# Reshaping a minibinder against a phycobilisome protein

Our target was a phycobilisome protein from Cyanobacteriota, or possibly one domain of it. The site was a largely helical surface on which aromatic and aliphatic side chains lay among charged ones.

Here is the target sequence: MSVTSYELDREVFTLLNAGANSLGDWQGAASGISDYVASWGMERFWAMSRSSVLLGGGVPNAAGGSDEQRRYFAWGVARVVLCKIVGSHLNIKAEMTTEQFQERFRNLNFNQQVLLTDLLIEISDTIQFWTMRIKDAKDSKLPV

And here is the starting minibinder, 63 residues long: SEEIVLLLEVFTIILIENKGGNVTEEEFEKIFNSVVKSFKERGFELTDEEIEEARKILKKQFL

Predicted structure:
């Protein structure tokens, strides 16, 4: 399975853009995903990343959220993007409960588990990249 | 191309976050060049022709 770089960026930016008001305030919200998955695993990440708003097709209000709200939004975005890219291939849906994901994830072979984990980390980096650029624009710190 | 469409969308959001949609030509060029730089940092291969096409479209829209 191959994912083009513009497909990843497009899916991330589409969800972030839907909450565009003050997206710069959300810089860094995805920054804990890699360490969390390394420490606790994909199954626990799944438990922490559920967003009822995103699953219902809505977008959380991006303006003035707390650090916890920003994390929930960003981790939820990462979960939704992950499933948009590989969900049909791996038979994983963003709306799965933790128990459903756990069963499906444990039945994946090693290469599939690695693919899923590596893609999630790449999605996290992509979220961080674009939210940093939006924050820099908001703060008038664009590179020259 | 799909990369150009994404560049137009990204530029628009960054312009709104930075200037609220009102820019001088000097400010436009700084923001545009920053967006192009970000795309190159992400690994997008943009030809000079594609960059100029995007610049023309965005100048017409915002200047």

At the outset, the binder's first helix ran past target Tyr6, Phe13, Trp130, Ile134 and Ala137. Its second helix and the following loop met residues including target Asp9, Phe129 and Arg133. All structures and binding outcomes here were computed, and none was measured.

At each step, a script made changes to the best design so far, which we will call the parent.

## 1. Position 39

We began with binder Phe39 to Tyr, and predicted binding was reduced. The phenylalanine, in the second helix, had rested against target Trp130. An added hydroxyl may have been costly to bury there, but the variant could not be placed reliably on the target, so that remained an inference.

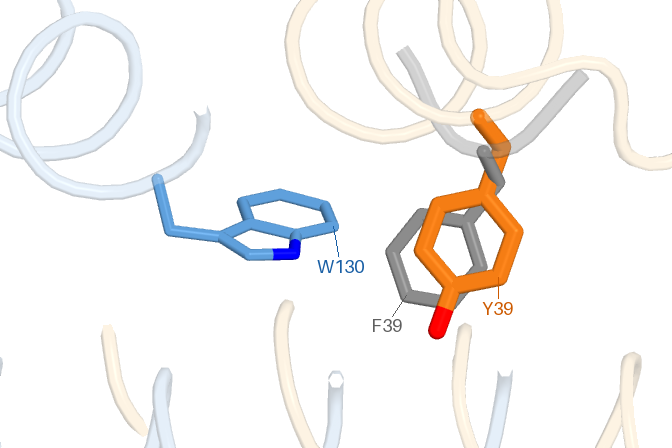
Binder Phe39 to Tyr beside target Trp130, with the old side chain in gray, the new one in orange and the target in blue. The close-ups each come from a single predicted structure, whose polar contacts are dashed; the text counts only contacts that most of the models share.

## 2. Positions 14, 38, 42 and 44

Next came binder Ile14 to Leu, Ser38 to Val, Arg42 to Tyr and Phe44 to Val, together a predicted loss. In the parent, Ser38 hydrogen-bonded to target Arg133, and Arg42 formed a salt bridge with target Asp9. Valine lacks the hydroxyl and tyrosine the charge, but without a dependable model of the new complex, we could not see what replaced those bonds.

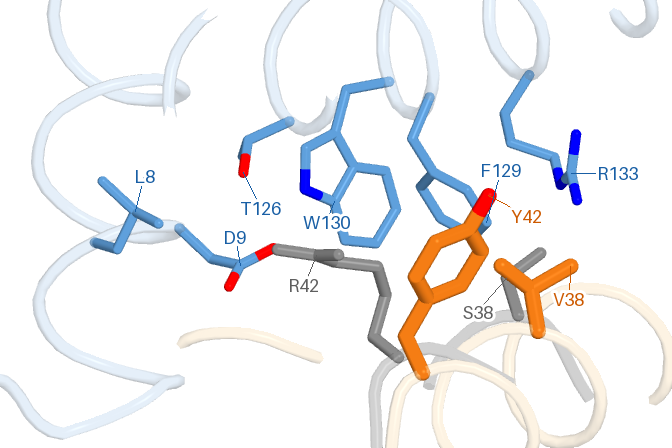
Binder Arg42 to Tyr and Ser38 to Val, laid onto the parent's pose near target Asp9, Phe129 and Arg133.

## 3. Position 42

Binder Arg42 to Gln, on its own, was predicted to be deleterious. Besides pairing with target Asp9, this second-helix arginine had hydrogen-bonded to target Thr126 and lain against Phe129. The variant found no convincing placement, plausibly because a shorter, neutral side chain could not span those partners.

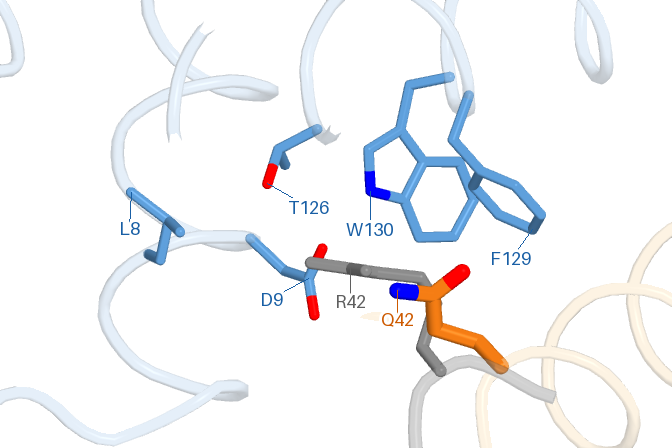
Binder Arg42 to Gln among target Asp9, Thr126 and Phe129.

## 4. Positions 17, 38, 39 and 44

The combination of binder Glu17 to Asp, Ser38 to Val, Phe39 to His and Phe44 to Ser came out behind in the prediction. Phe39 had covered target Trp130, and Phe44 target Ser5, Tyr6 and Asp9. Making both positions polar probably sacrificed hydrophobic packing, although the new arrangement was too uncertain to read.

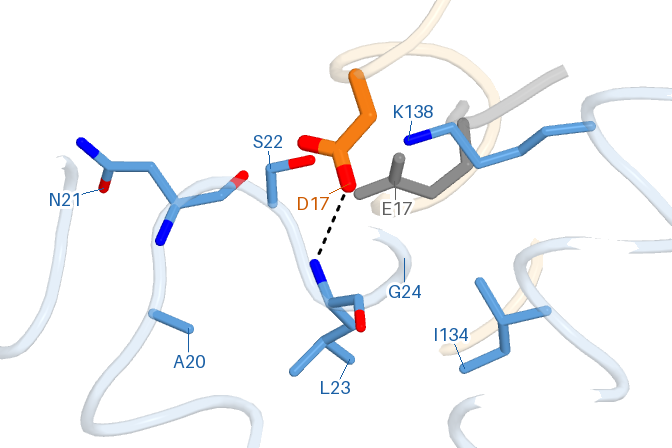
Binder Glu17 to Asp near target Ser22, Leu23 and Ile134.

## 5. Positions 10, 17 and 38

For binder Val10 to Met, Glu17 to Asp and Ser38 to Arg, the predicted effect was negative. Methionine may have crowded the space Val10 occupied between target Phe13 and Trp130, or the new arginine may have repelled target Arg133. Again, no trustworthy complex emerged, and the starting design remained the parent.

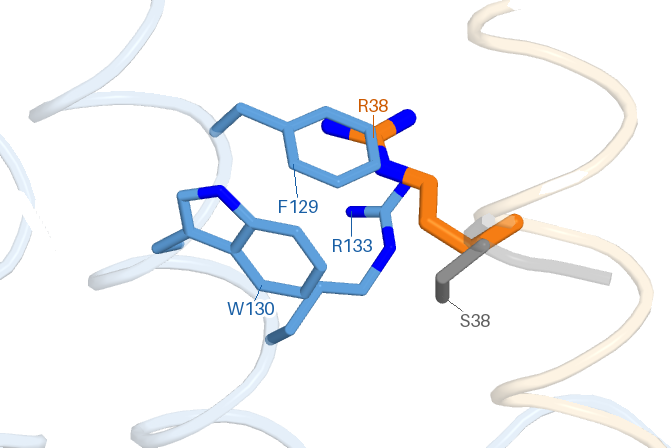
Binder Ser38 to Arg, superimposed on the parent's pose beside target Phe129, Trp130 and Arg133.

## 6. Position 14

With binder Ile14 to Phe, predicted binding was improved. From the first helix, isoleucine had reached target Ala137 and Leu142. The ring kept both and added target Arg133 and Ile134, suggesting that it filled this patch more completely. Elsewhere, binder Ser34 and Lys37 gained hydrogen bonds to the target's C-terminal backbone. This variant became the parent.

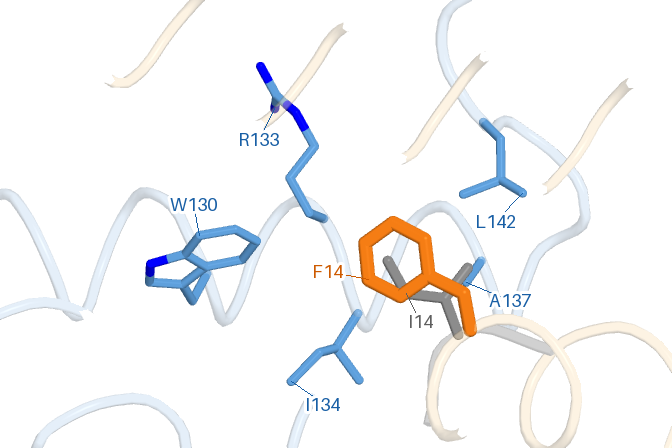
Binder Ile14 to Phe against target Arg133, Ile134, Ala137 and Leu142.

## 7. Positions 18, 19 and 44

Binder Asn18 to Ile, Lys19 to Val and Phe44 to Tyr produced a large predicted gain. Position 18 traded hydrogen bonds with target Ser140 and the Ala137 backbone for packing against target Ala137, Lys138 and Lys141. Remember that lysine's long hydrocarbon stem can suit a nonpolar neighbour.

In the binder's loop, Tyr44 stayed against target Tyr6 and hydrogen-bonded to target Asp9, something a phenylalanine side chain cannot do. Binder Glu17 also picked up backbone hydrogen bonds at target Ser22 and Leu23, while Val19 made no lasting contact. We could not credit any one change, and all three were carried forward.

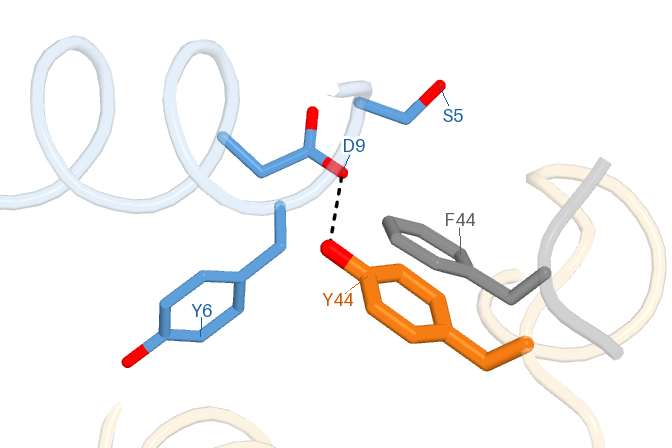
Binder Phe44 to Tyr beside target Ser5, Tyr6 and Asp9.

## 8. Positions 10, 18, 26 and 38

After binder Val10 to Gly, Ile18 to Leu, Glu26 to Lys and Ser38 to Ala, predicted binding was sharply reduced. Glycine gave up valine's contact with target Phe13, and leucine retained only target Lys138. Ala38 added target Phe129, while position 26 stayed off the interface. The binder also shifted, pulling its Ile13 away from target Phe13, so the damage may have been spread along the first helix.

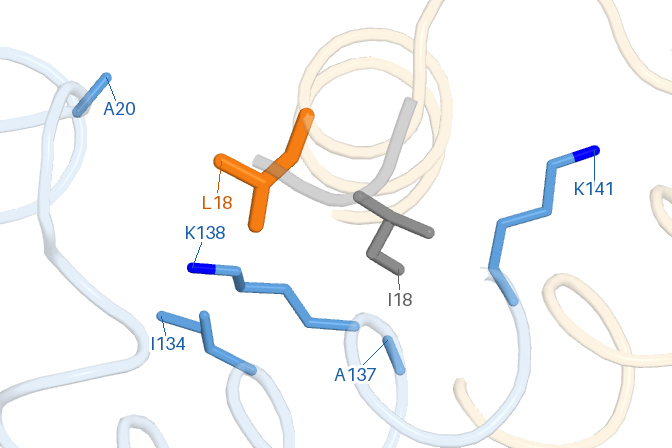
Binder Ile18 to Leu near target Ala137, Lys138 and Lys141.

## 9. Positions 6, 10, 14 and 30

This step combined binder Leu6 to Phe, Val10 to Leu, Phe14 to Met and Lys30 to Arg, and came out far behind in the prediction. The binder sat in a different orientation. Positions 6 and 10 lost target Tyr6 and Phe13, respectively, and Met14 left the patch around target Trp130 for target Phe13, Thr14 and Asn17. Perhaps the reshaped helix face no longer fitted its old seat.

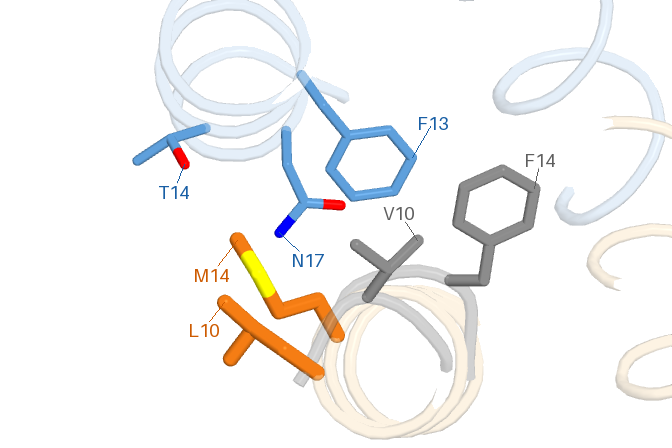
Binder Phe14 to Met and Val10 to Leu near target Phe13, Thr14 and Asn17, with the parent laid onto the new pose.

## 10. Position 4

Binder Ile4 to Val gave a large predicted loss. Neither side chain held a contact with the target, yet the binder moved: its Glu2 and Leu6 left target Tyr6, and its Glu3 and Leu7 took over. Local contacts did not explain why so small a change did this.

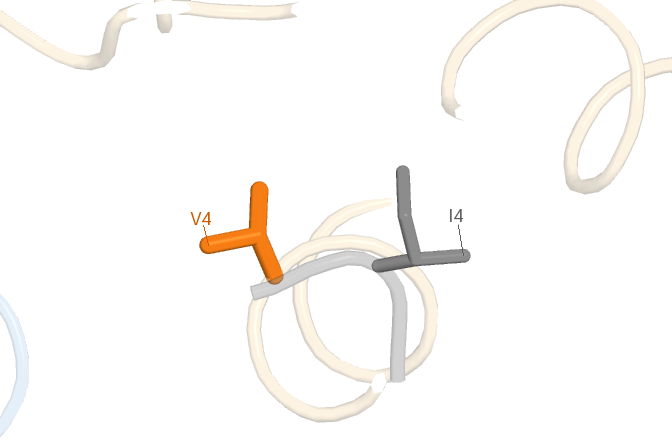
Binder Ile4 to Val, with the parent laid onto the new pose and no target residue close enough to draw.

## 11. Positions 3, 10, 18 and 27

Binder Glu3 to Leu, Val10 to Gly, Ile18 to Leu and Glu27 to Gln were together predicted to be deleterious. Leu3 settled against target Tyr6, and Gln27 hydrogen-bonded to target Lys141. But the binder slid, Gly10 lost target Phe13, and Leu18 again reached only target Lys138. The new contacts apparently did not compensate.

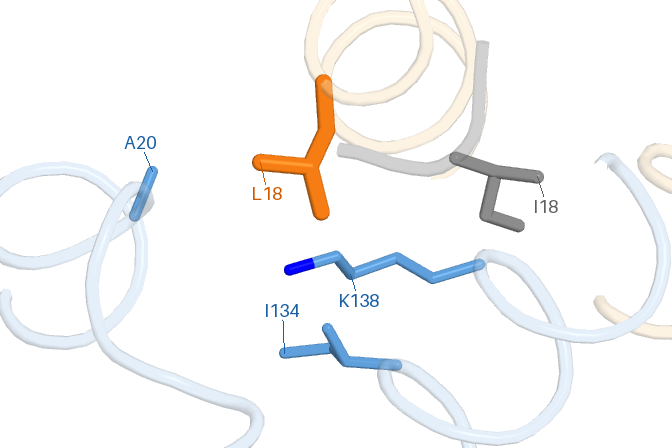
Binder Ile18 to Leu near target Ala20, Ile134 and Lys138, with the parent overlaid on the new pose.

## 12. Position 50

The predicted effect of binder Glu50 to Asp was strongly negative. This third-helix position engaged the target neither before nor after, although the interface rearranged much as in step 10. Aspartate generally favors helices less than glutamate does, but the contacts offered no direct explanation.

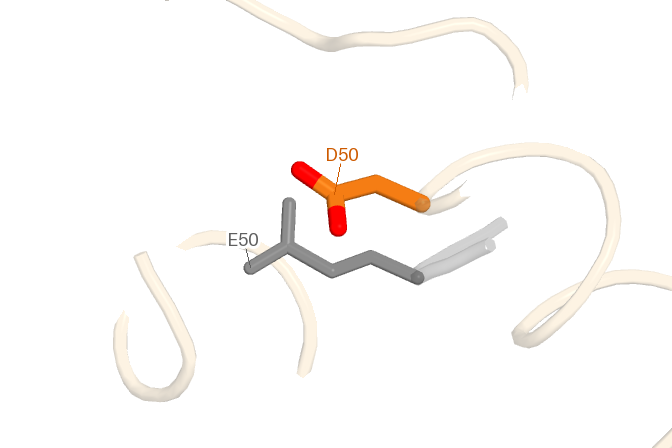
Binder Glu50 to Asp, with no target residue near enough to show.

## 13. Positions 3, 10, 13 and 38

With binder Glu3 to Leu, Val10 to Gly, Ile13 to Val and Ser38 to Ala, predicted binding was reduced. Ile13 had touched target Phe13 and Asn17, and the shorter valine held neither. Gly10 only grazed target Phe13, and as the binder shifted, its Phe14 lost target Trp130. Those losses may have outweighed the packing added by Leu3 and Ala38.

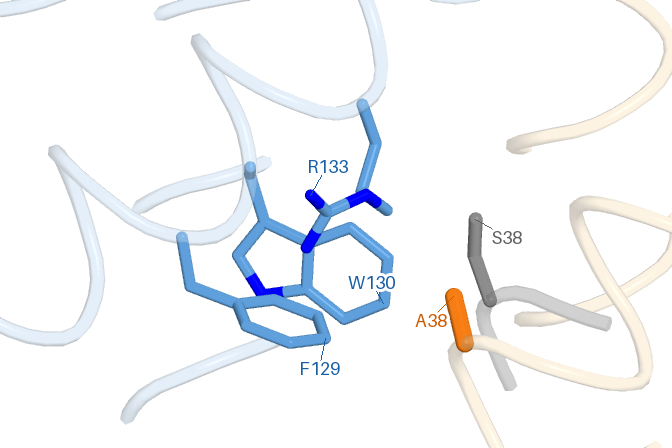
Binder Ser38 to Ala beside target Phe129, Trp130 and Arg133.

## 14. Positions 10, 13 and 38

Binder Val10 to Gly, Ile13 to Ala and Ser38 to Ala brought a large predicted loss. Both trimmed first-helix positions fell out of contact, and the binder was displaced. Ala38 met target Phe129 and Trp130 but no longer Arg133. Together with the previous step, this hinted that position 13 needed isoleucine's reach, though it was never changed alone.

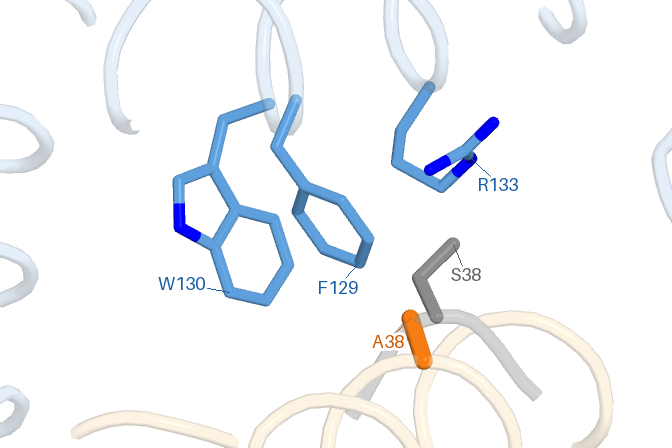
Target Phe129, Trp130 and Arg133 around the binder change Ser38 to Ala.

## 15. Positions 3, 14, 38 and 44

The set of binder Glu3 to Ile, Phe14 to Trp, Ser38 to Thr and Tyr44 to Phe finished far behind in the prediction. Trp14 gained target Leu142 but lost Ile134, so the larger ring sat differently. Phe44 could not keep the hydrogen bond to target Asp9, and binder Glu17 let go of target Ser22. Any of these could have contributed.

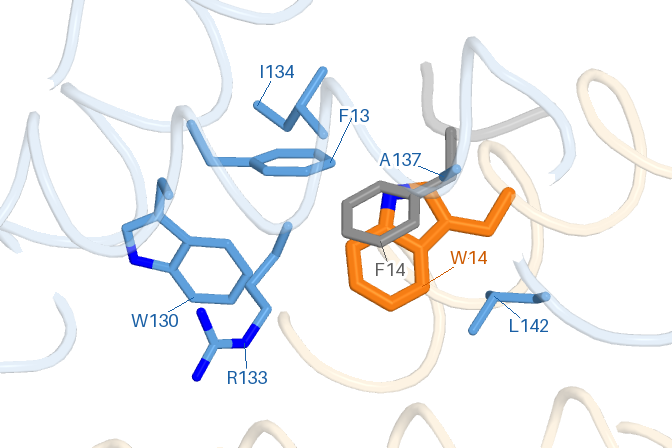
Binder Phe14 to Trp among target Trp130, Arg133, Ile134, Ala137 and Leu142.

## 16. Positions 2, 14, 26 and 27

Binder Glu2 to Gln, Phe14 to Val, Glu26 to Trp and Glu27 to Pro had a negative predicted effect. In the shifted complex, Gln2 lost target Tyr6, and Val14 touched only target Asn17, abandoning the ring's patch. Pro27 exchanged target Lys141 for Pro143 and, lacking a backbone amide hydrogen, may also have disturbed the second helix.

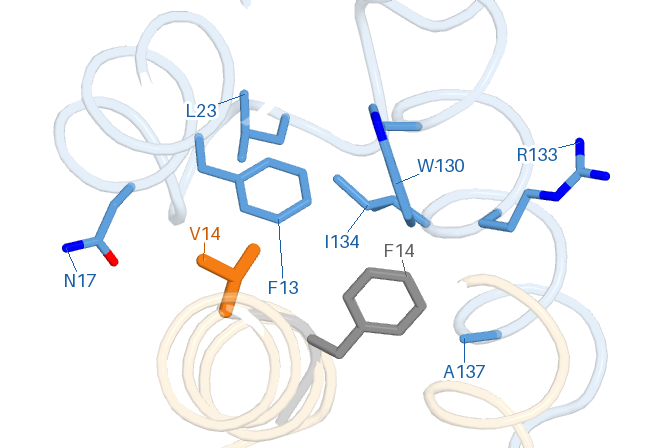
Binder Phe14 to Val with target Asn17, Trp130, Arg133 and Ile134.

## 17. Position 16

Binder Ile16 to Lys was predicted to be neutral. Neither residue at this first-helix position made a persistent contact with the target, which fitted its tolerance of a new charge. The design from step 7 remained the parent.

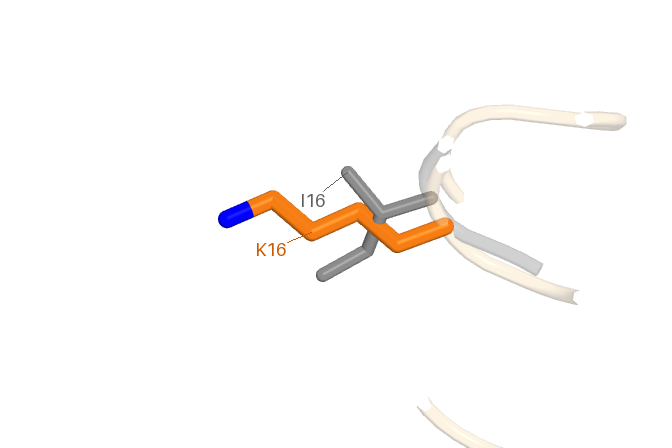
Binder Ile16 to Lys, with no target residue within drawing distance.

## 18. Positions 3, 10, 16 and 38

Binder Glu3 to Leu, Val10 to Gly, Ile16 to Lys and Ser38 to Ala came out ahead in the prediction. This time Lys16 hydrogen-bonded to both the backbone and side chain of target Asn17. Gly10 only brushed target Phe13, but binder Leu6 and Phe39 now reached that ring, perhaps using the room valine had left. Ala38 stayed against target Arg133, and Leu3 had no regular partner.

Notice that this variant differed from step 13 only in keeping Ile13 and adding Lys16. Since the lysine alone had been neutral, the benefit seemed to depend on the accompanying changes. All four were kept.

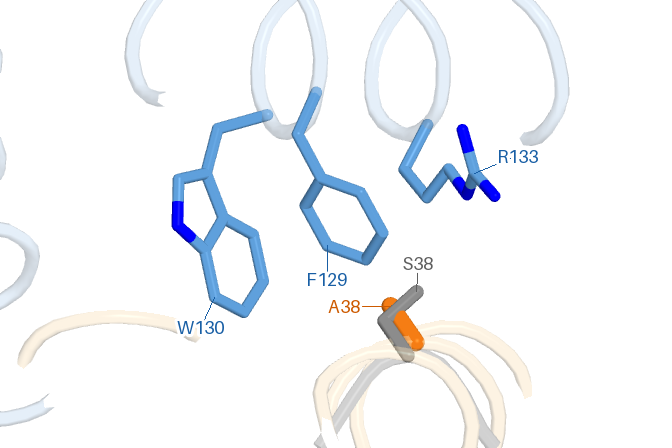
Binder Ser38 to Ala facing target Phe129, Trp130 and Arg133.

## What the predictions favored

The best design came from step 18, also carried the changes from steps 6 and 7, and stood far ahead of the start in predicted binding.

Here is its sequence: SELIVLLLEGFTIFLKEIVGGNVTEEEFEKIFNSVVKAFKERGYELTDEEIEEARKILKKQFL

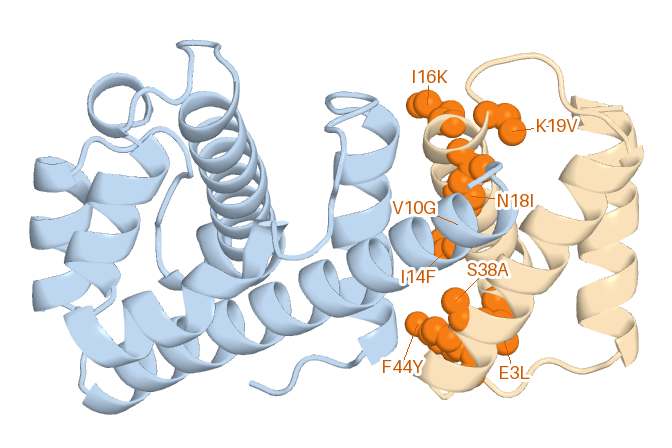
The whole final complex, with the target in pale blue, the binder in pale orange and side chains that differ from the start as orange spheres.

So what did this target want? Along the binder's first helix, the predictions favored a fitted nonpolar face: Leu6 and Ile13 against target Phe13, Phe14 on the patch from target Trp130 to Ala137, and Ile18 against target Lys138 and Lys141. Of these, only Phe14 was supported by an isolated change. Beside that face, binder Lys16 supplied hydrogen bonds to target Asn17, and Glu17 met the target loop around Ser22.

On the second helix and loop, they favored a plain aromatic ring at 39 against target Trp130, arginine at 42 and tyrosine at 44 for target Asp9, with binder Glu41 remaining paired with target Arg133.

They argued against a hydroxyl at binder position 39 or losing arginine at 42 and, less directly, against shortening Ile13 or replacing Phe14 or Ile18. Glycine at 10 and alanine at 38 were favored in just one combination. Even conservative changes away from the interface, at 4 and 50, brought large predicted losses, so the predictions favored leaving those supporting positions alone.